An arginine on a loop of the target, the protein component of ribonuclease P from Gammaproteobacteria, meets both a tryptophan and a glutamate of the starting binder, a 120-residue nanobody. The surrounding site mixes hydrophobic side chains with more positive charge.

The target sequence is: MTSYTFTRELRLLTPAQFKSVFSNPIKASSAEITLLAIPNSEQHPRLGLTVAKRYVKRANQRNRIKRVIRDSFRLNQHNIPHLDIVVLVRNGVMEMENAELNKLIEKLWRKLSRRYNG

The starting nanobody is: QVQLQESGGGLVQPGGSLRLSCAASGFTSPISWMSWVRQAPGEGREWVSSIDENDGEIFYAKSVKGRFTIARDNVKNTLYLLMDSLKSDDTAVYYCAKEYVVGYGLEVSWGQGTQVTVSS

This is the structural model for those sequences.
């Protein structure tokens, strides 16, 4: 049975891991969200996610945005290439409903995959 | 330290044009964007346009697409916003911003702003 759990192994947690991604990443962007990624040597993708208070001032909104993105990653983990991915949340995300945000991030996983493969 | 200085604002009639400039200096990052953001009286800041400093990818807010053009002069390290077909609801303080990656995420530096007033 294929697992779709968001386990600790799927997370980027340390400053060094984030810094590694920032050095020379593959990029996939919209106006609101940028994905930065590098290939990893794991058997799965990994996700690093921060939502800065200056972009999303309300804590409940920051938590909502994180949850939508994490859930999308979790459900797509077997279709995303083996990349370490940092999600940079920029302007406009707080105004998006959950369905709209989910549609955007789904599109960005596909865009990232195309740029990695080709 | 990133320093940003806007200029080019002023009073203009509806249908008119203005060019805003933002001179940038200081710290550079391999992952950065420059943006225009505006704030109308009594309102929050509204994102207008961005340009990716690495690959030149450009984004516009729906409210300005087709009327405004963002551009960057890499030699002068200057960001521009060419505003055409100006309307009264474009009246705002326009800020230049530089978004850049340090540590865990994005940081942003802001200019002081330049006033644009569209009035007959």
């Amino acid at each position: 049975m294929t697992s779709y759990t968001f386990t600790r192994e799927l997370r980027l947690l340390t400053p060094a891991q984030f810094k590694s991604v920032f050095s020379n990443p593959i990029k996939a962007s919209s106006a609101e969200i940028t994905l930065l990624a590098i290939p990893n040597s794991e058997q799965h993708p990994r996700l690093g996610l921060t939502v800065a208070k200056r972009y999303v001032k309300r804590a409940n909104q920051r938590n909502r945005i994180k949850r939508v993105i994490r859930d999308s990653f979790r459900l797509n983990q077997h279709n995303i290439p083996h990349l370490d991915i940092v999600v940079l949340v920029r302007n406009g995300v707080m105004e998006m409903e959950n369905a709209e945000l989910n549609k955007l991030i789904e599109k960005l996983w596909r865009k990232l995959s195309r740029r990695y493969n080709g | 330290q990133v320093q940003l200085q806007e200029s080019g604002g002023g009073l203009v009639q509806p249908g008119g044009s203005l060019r805003l400039s933002c001179a940038a200096s200081g710290f550079t990052s391999p992952i950065s964007w420059m943006s225009w953001v505006r704030q109308a009286p009594g309102e929050g800041r509204e994102w207008v346009s961005s340009i990716d400093e690495n690959d030149g990818e450009i984004f516009y807010a729906k409210s300005v697409k087709g009327r405004f053009t963002i551009a960057r002069d890499n030699v002068k390290n200057t960001l521009y916003l060419l505003m055409d077909s100006l309307k009264s609801d474009d009246t705002a303080v326009y800020y230049c911003a530089k978004e850049y990656v340090v540590g865990y995420g994005l940081e942003v530096s802001w200019g002081q702003g330049t006033q644009v007033t569209v009035s007959s």

All structures and binding outcomes here are computed, not measured. Numbering runs sequentially along each chain, following no antibody scheme. Each variant is made from and compared with the best design so far, called the reference.

Q: Val101 in the binder's CDR3 rests against target Phe22. Does Val101Ala leave predicted binding unchanged?

A: No, predicted binding goes up, and this variant becomes the reference. Alanine still meets Phe22, and binder Tyr104 gains a backbone hydrogen bond to target Thr50. The smaller side chain may let the loop settle more closely.

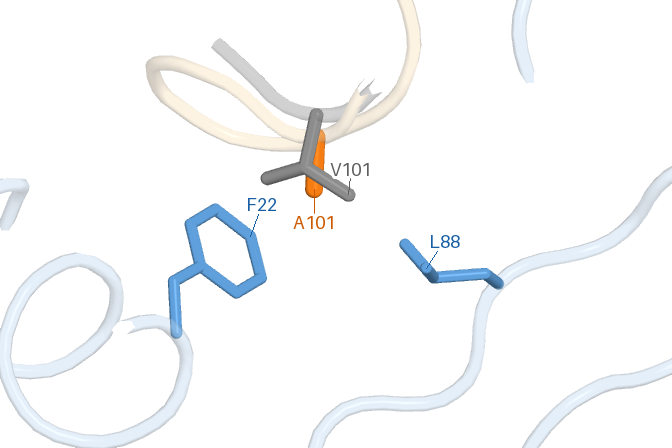
Val101Ala beside target Phe22 and Leu88, with the old side chain gray, the new one orange and target residues blue. Throughout, dashed lines are the polar contacts of just the one model drawn; only those that persist from model to model count as bonds in the text.

Q: Ser35 in CDR1 grazes target Arg90. How would Ser35Pro change the binder's engagement with the target?

A: It weakens modelled engagement. Proline finds no lasting contact, and binder Ser50 loses its hydrogen bond to Arg90, although binder Val108 reaches target Tyr55. Proline, lacking a backbone NH, may distort the local structure.

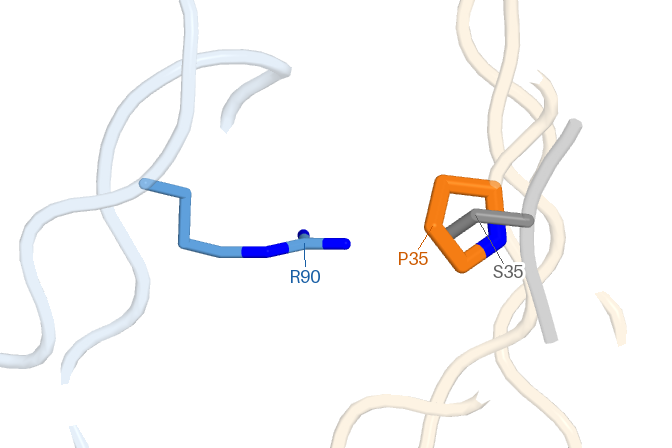
Ser35Pro, shown with target Arg90.

Q: Leu106 in CDR3 lies against target Tyr55, Leu88 and Arg90 and makes a backbone hydrogen bond to Arg54. Does Leu106Phe undermine what the reference already does well?

A: Yes, predicted binding falls sharply. The ring keeps Leu88 but otherwise shifts to target Phe22 and Leu36. Binder Glu99 gains a salt bridge to Arg54, while binder Tyr104 leaves target Thr14 and Phe18. A rigid ring probably fits leucine's space poorly and displaces the loop.

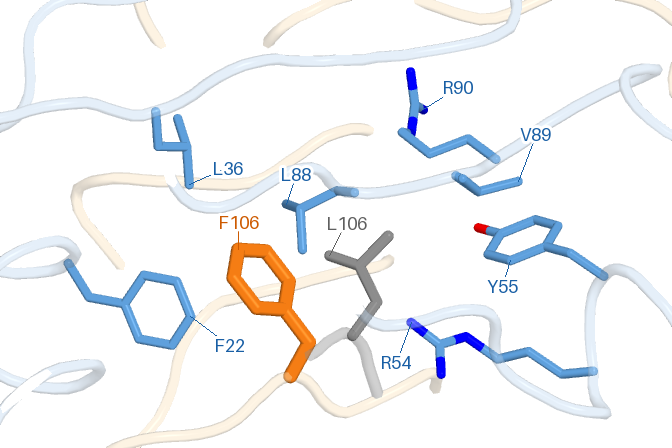
Leu106Phe among target Phe22, Leu36, Arg54, Tyr55, Leu88, Val89 and Arg90.

Q: Gly105 in CDR3 brushes target Phe22 and Leu88. Could you please tell me whether the Gly105Trp variant loses or gains affinity relative to the reference?

A: Neither gain nor loss is predicted, so the reference stays. Tryptophan only skims Phe22. Binder Tyr104 trades target Thr14 for Lys19 and Phe22, while binder Trp33 loses Leu88. The gains and losses of a shifted pose may cancel.

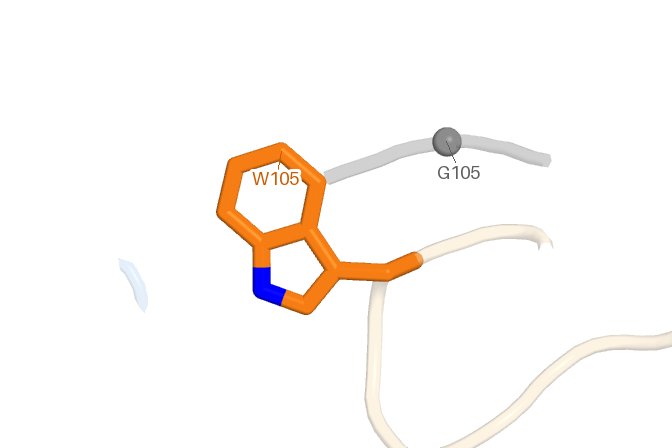
Gly105Trp, with the old binder laid onto the new pose.

Q: Val102 in CDR3 has only marginal contact with target Phe22. What is your best estimate of whether Val102Ile strengthens, weakens or preserves binding?

A: It preserves binding, by this computed estimate, and is not carried forward. Isoleucine is just as peripheral, so its extra carbon probably finds little to cover.

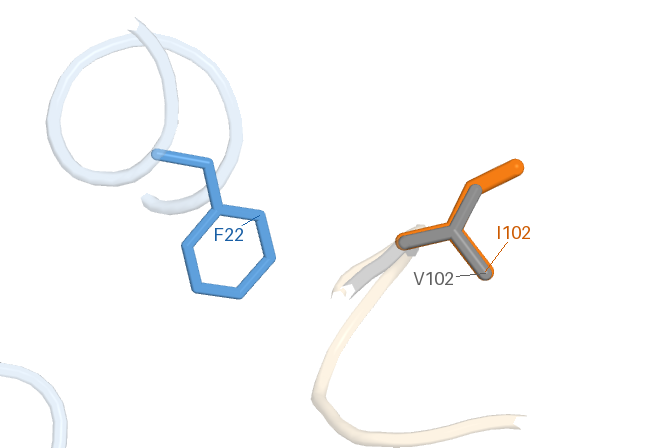
Val102Ile, shown with target Phe22.

Q: Trp33 in CDR1 presses against target Thr34, Leu88 and Arg90. Is Trp33Asn favourable or unfavourable for binding?

A: Strongly unfavourable, as modelled. Asparagine hardly reaches Arg90, and binder Ser50 and Glu99 lose their hydrogen bonds to target Arg90 and Tyr55, respectively. A new salt bridge from binder Asp55 to target Arg115 does not compensate. A small polar group apparently cannot stand in for a broad ring.

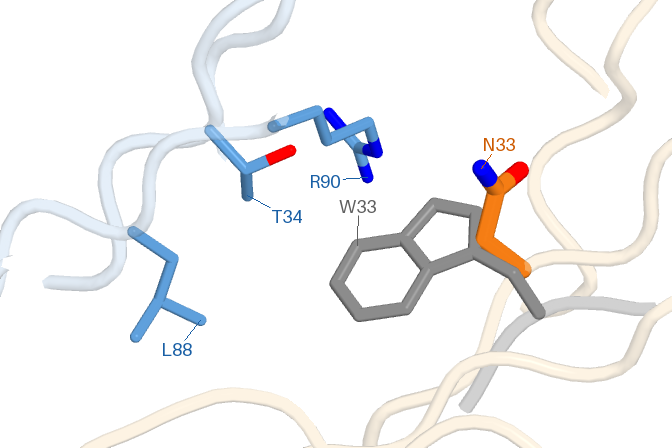
Trp33Asn with target Thr34, Leu88 and Arg90.

Q: Glu99 in CDR3 forms a salt bridge with target Arg90 and both leans on and hydrogen-bonds to target Tyr55. Does Glu99Trp leave binding unchanged?

A: No, predicted binding drops steeply. The variant cannot be placed reliably on the target, so its contacts are unknown. Removing the charge that pairs with Arg90 while adding much bulk is a plausible cause.

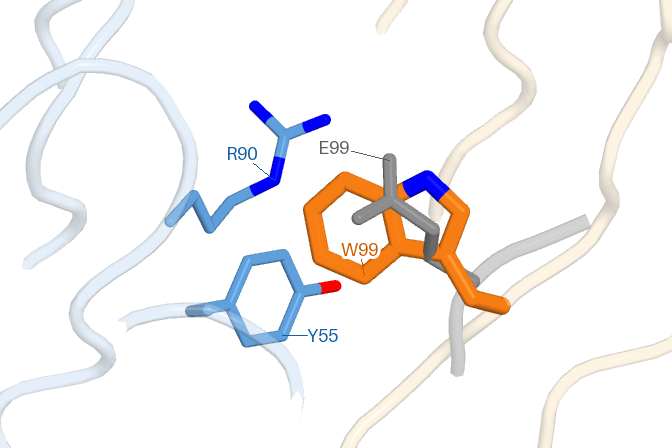
Glu99Trp laid onto the earlier design's pose, with target Tyr55 and Arg90.

Q: Binder Leu106 contacts target Arg54, Tyr55, Leu88 and Arg90. How would Leu106Tyr change engagement with the target?

A: It weakens predicted engagement, though less than phenylalanine does. Tyrosine keeps all those partners except Arg90 and adds a hydrogen bond to the backbone of target Val89, but binder Tyr104 loses target Thr14 and Thr50. A ring again seems to disturb the loop, with the hydroxyl perhaps limiting the damage.

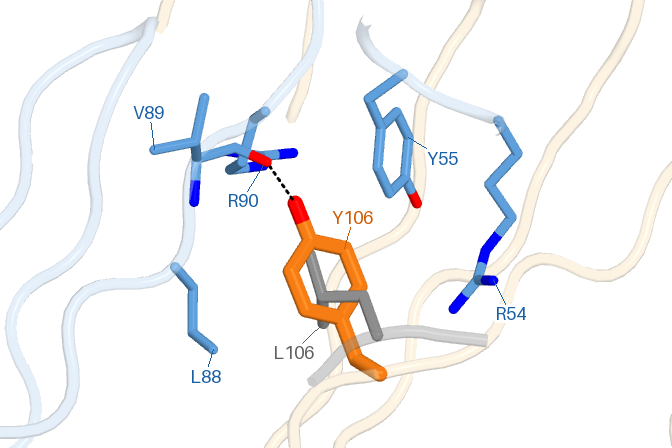
Leu106Tyr among target Arg54, Tyr55, Leu88, Val89 and Arg90.

Q: The ring of binder Trp33 covers target Thr34, Leu88 and Arg90. Does Trp33Thr undermine what the reference does well?

A: Yes, severely, according to the prediction. No trustworthy bound arrangement emerges. Threonine, like asparagine, is probably too small to span this surface.

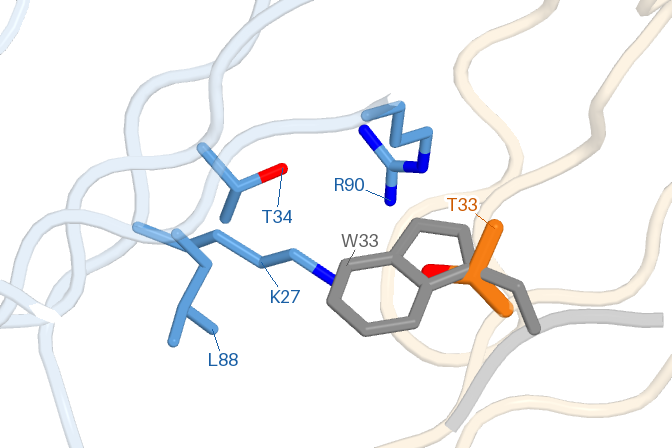
Trp33Thr with target Lys27, Thr34, Leu88 and Arg90.

Q: Tyr104 in CDR3 sits against target Thr14, Pro15 and Phe18, with a backbone hydrogen bond to Thr50. Would you kindly say whether the Tyr104Ile variant loses or gains affinity?

A: Neither, as computed, and tyrosine is retained. Isoleucine settles on target Phe18, Lys19 and Phe22. Binder Asp55 and Glu57 gain salt bridges to target Arg115, while binder Ser50 and Leu106 lose their hold on target Arg90. This hydrophobic patch seems to accept different shapes.

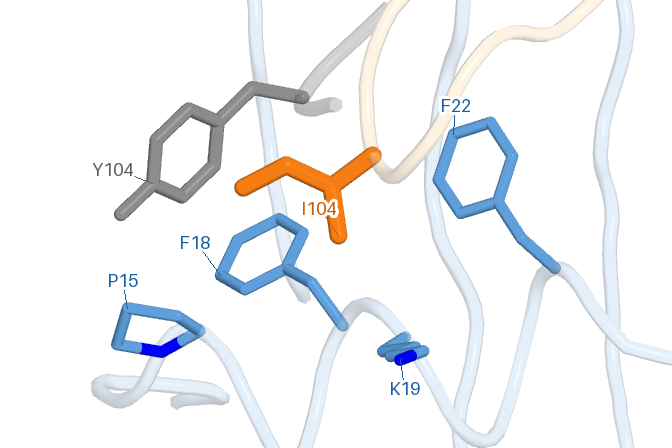
Tyr104Ile with target Pro15, Phe18, Lys19 and Phe22, the old binder laid onto the new pose.

Q: Given that binder Trp33 rests on target Thr34, Leu88 and Arg90, is Trp33Tyr favourable or unfavourable for binding?

A: Neither; it looks neutral in the model, and the reference stands. Tyrosine stays against Arg90 and hydrogen-bonds to target Ser29 and Thr34. Salt bridges to target Arg115 appear, while binder Trp47 loses target Asn91. Set beside asparagine and threonine, this suggests that an aromatic face against the arginine is what matters.

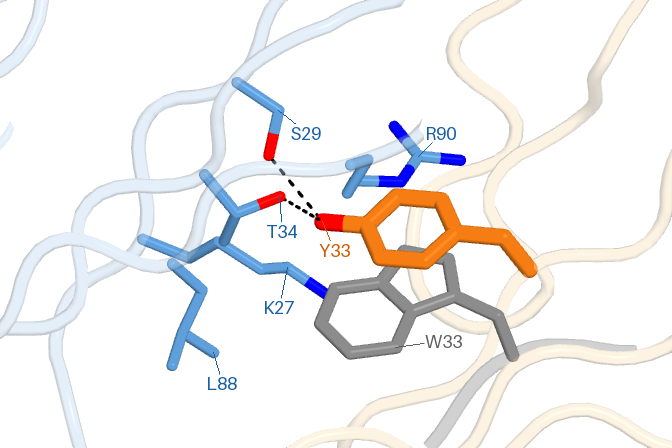
Trp33Tyr with target Lys27, Ser29, Thr34, Leu88 and Arg90.

Q: Binder Glu99 reaches both Tyr55 and Arg90 of the target. Does Glu99Asp leave binding unchanged?

A: No, predicted binding goes down by a wide margin. Aspartate keeps the hydrogen bond to Tyr55 but loses the salt bridge to Arg90, and binder Tyr104 and Leu106 lose their backbone hydrogen bonds to the target. Charge alone seems insufficient without the reach of glutamate's extra methylene.

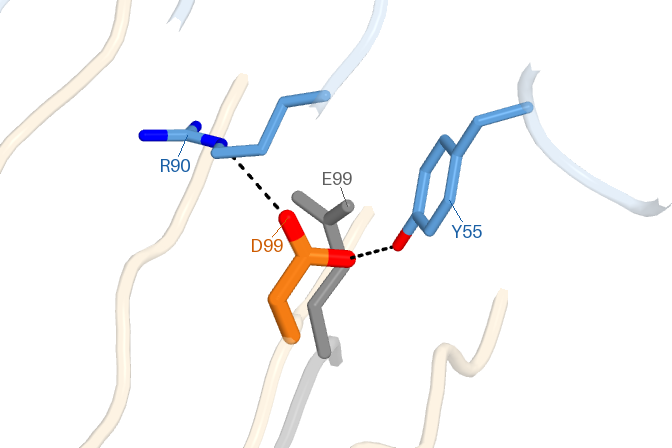
Glu99Asp with target Tyr55 and Arg90.

Q: Phe59 in CDR2 lies over target Ser30 and Ala31. How would Phe59Pro change the binder's engagement?

A: It greatly weakens modelled engagement. Proline holds no stable contact, and binder Trp47, Ser50 and Asp52 lose their links to target Asn91, Arg90 and Lys27, respectively, despite new contacts at target Leu13 and Ser23. Either the missing ring or a distorted backbone could be responsible.

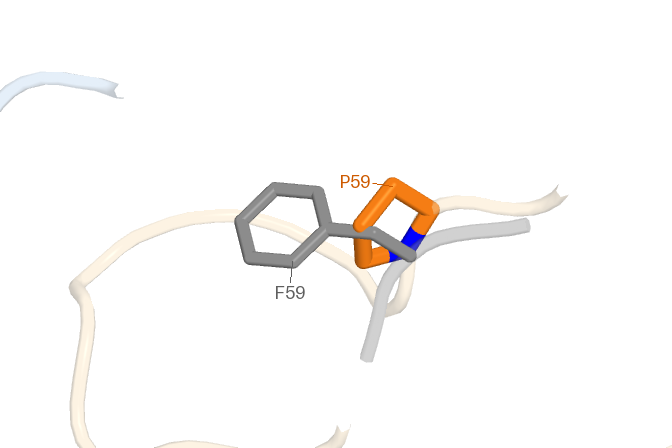
Phe59Pro, with the old binder laid onto the new pose.

Q: Asn54 in CDR2 is just within reach of target Lys27. Does Asn54Asp undermine what the reference does well?

A: No, it keeps pace in the prediction, though it is not adopted. Aspartate forms a salt bridge with Lys27, whose benefit may be offset by the cost of stripping water from the charges.

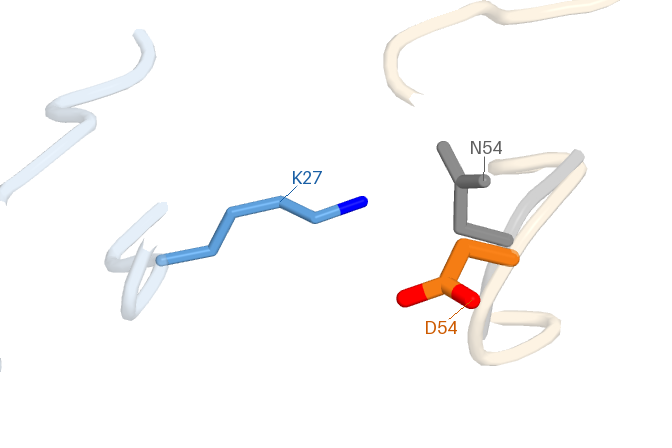
Asn54Asp, shown with target Lys27.

Q: Asp52 in CDR2 forms a salt bridge with target Lys27. Could you please tell me whether the Asp52Ser variant loses or gains affinity?

A: It gains predicted affinity and becomes the reference, keeping Ala101. Serine hydrogen-bonds to Lys27, and binder Val108 now meets target Tyr55. Removing a charge near binder Asp55 and Glu57 may ease repulsion, though the contacts alone do not settle the cause.

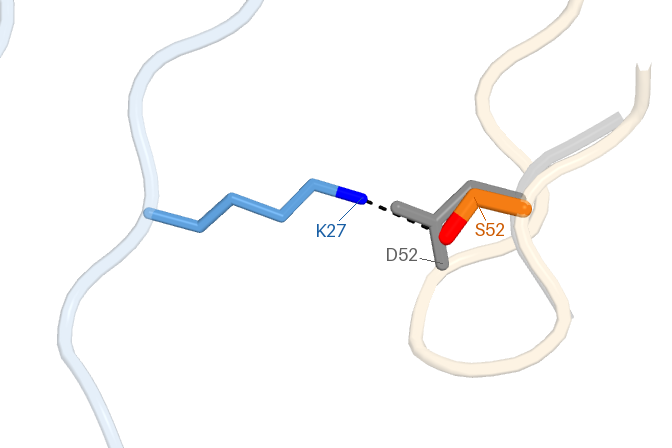
Asp52Ser, shown with target Lys27.

Q: Binder Gly105 still lightly contacts target Phe22 and Leu88. By your best estimate, does Gly105Leu strengthen, weaken or preserve binding?

A: It weakens binding greatly, by this computed estimate. Leucine finds no consistent partner, binder Tyr104 loses target Phe18 and Thr50, and binder Ser50 loses its bond to target Arg90. The loop may rearrange, but bulk alone is no explanation, since tryptophan is tolerated here in the earlier reference.

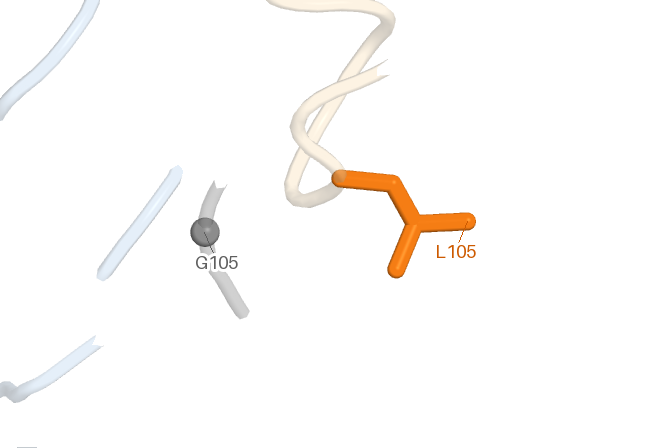
Gly105Leu, with the old binder laid onto the new pose.

Q: Binder Ala101 sits against target Phe22. Is Ala101Val favourable or unfavourable for binding?

A: Unfavourable, as predicted. Valine still meets Phe22, but Ile31 in the binder's CDR1 no longer does. Alanine thus comes out ahead with either aspartate or serine at position 52, probably because it leaves its neighbours room.

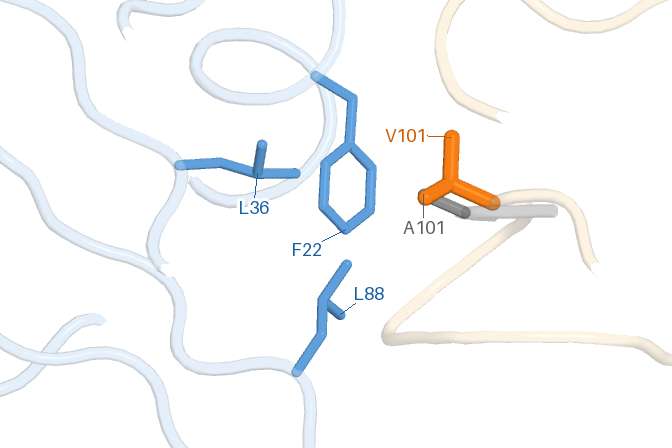
Ala101Val with target Phe22, Leu36 and Leu88.

Q: Glu57 in CDR2 makes only glancing contact with target Lys27, Ser29 and Lys111. Does Glu57Gln leave binding unchanged?

A: No, predicted binding goes down. Glutamine remains loosely near Lys27 and Ser29. Such faint contacts explain little, but the lost charge may have attracted the lysines from a distance.

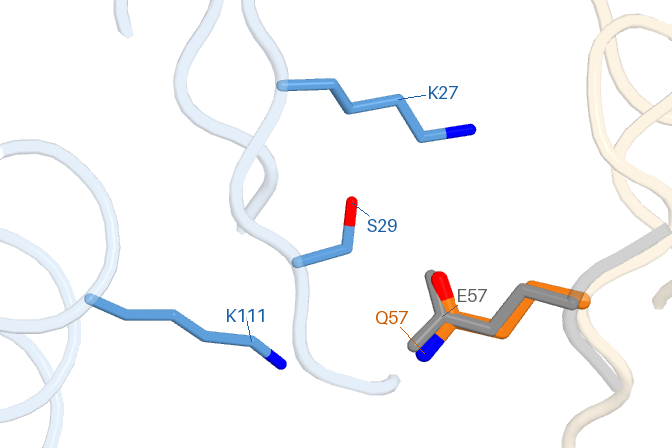
Glu57Gln with target Lys27, Ser29 and Lys111.

The best design overall carries the replacements Val101Ala and Asp52Ser. It is predicted to bind far better than the start, with a confidently modelled interface.

Its sequence is: QVQLQESGGGLVQPGGSLRLSCAASGFTSPISWMSWVRQAPGEGREWVSSISENDGEIFYAKSVKGRFTIARDNVKNTLYLLMDSLKSDDTAVYYCAKEYAVGYGLEVSWGQGTQVTVSS

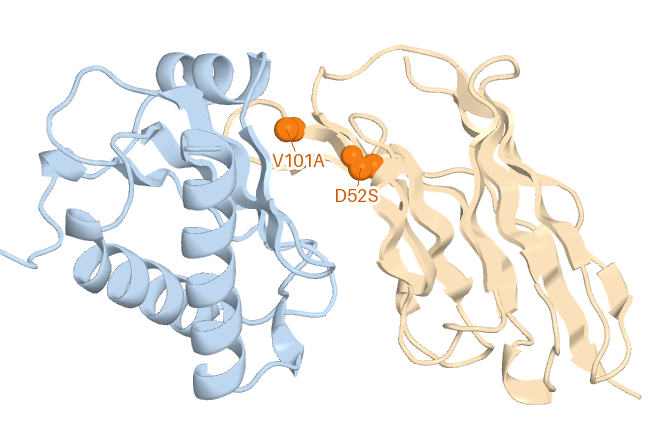
The whole final complex, with the target pale blue, the binder pale orange and the side chains that differ from the start as orange spheres.

The predictions favour a binder built around target Arg90, Tyr55 and Leu88. That calls for an aromatic ring, tryptophan or tyrosine, at binder position 33, the charge and full length of glutamate at 99, and leucine in preference to a ring at 106. Against target Phe22, alanine suits position 101 better than valine, while position 104 can cover target Phe18 with tyrosine or isoleucine. In CDR2, the models favour serine at 52 facing target Lys27, the negative charge at 57, and keeping Phe59 over target Ser30 and Ala31.

They disfavour proline at binder positions 35 and 59, small polar residues at 33, aspartate or tryptophan at 99, and leucine at 105. Even on this positively charged site, a salt bridge is not automatically a predicted gain: the one to target Arg90 appears worth protecting, whereas a neutral hydrogen bond from position 52 serves well at target Lys27.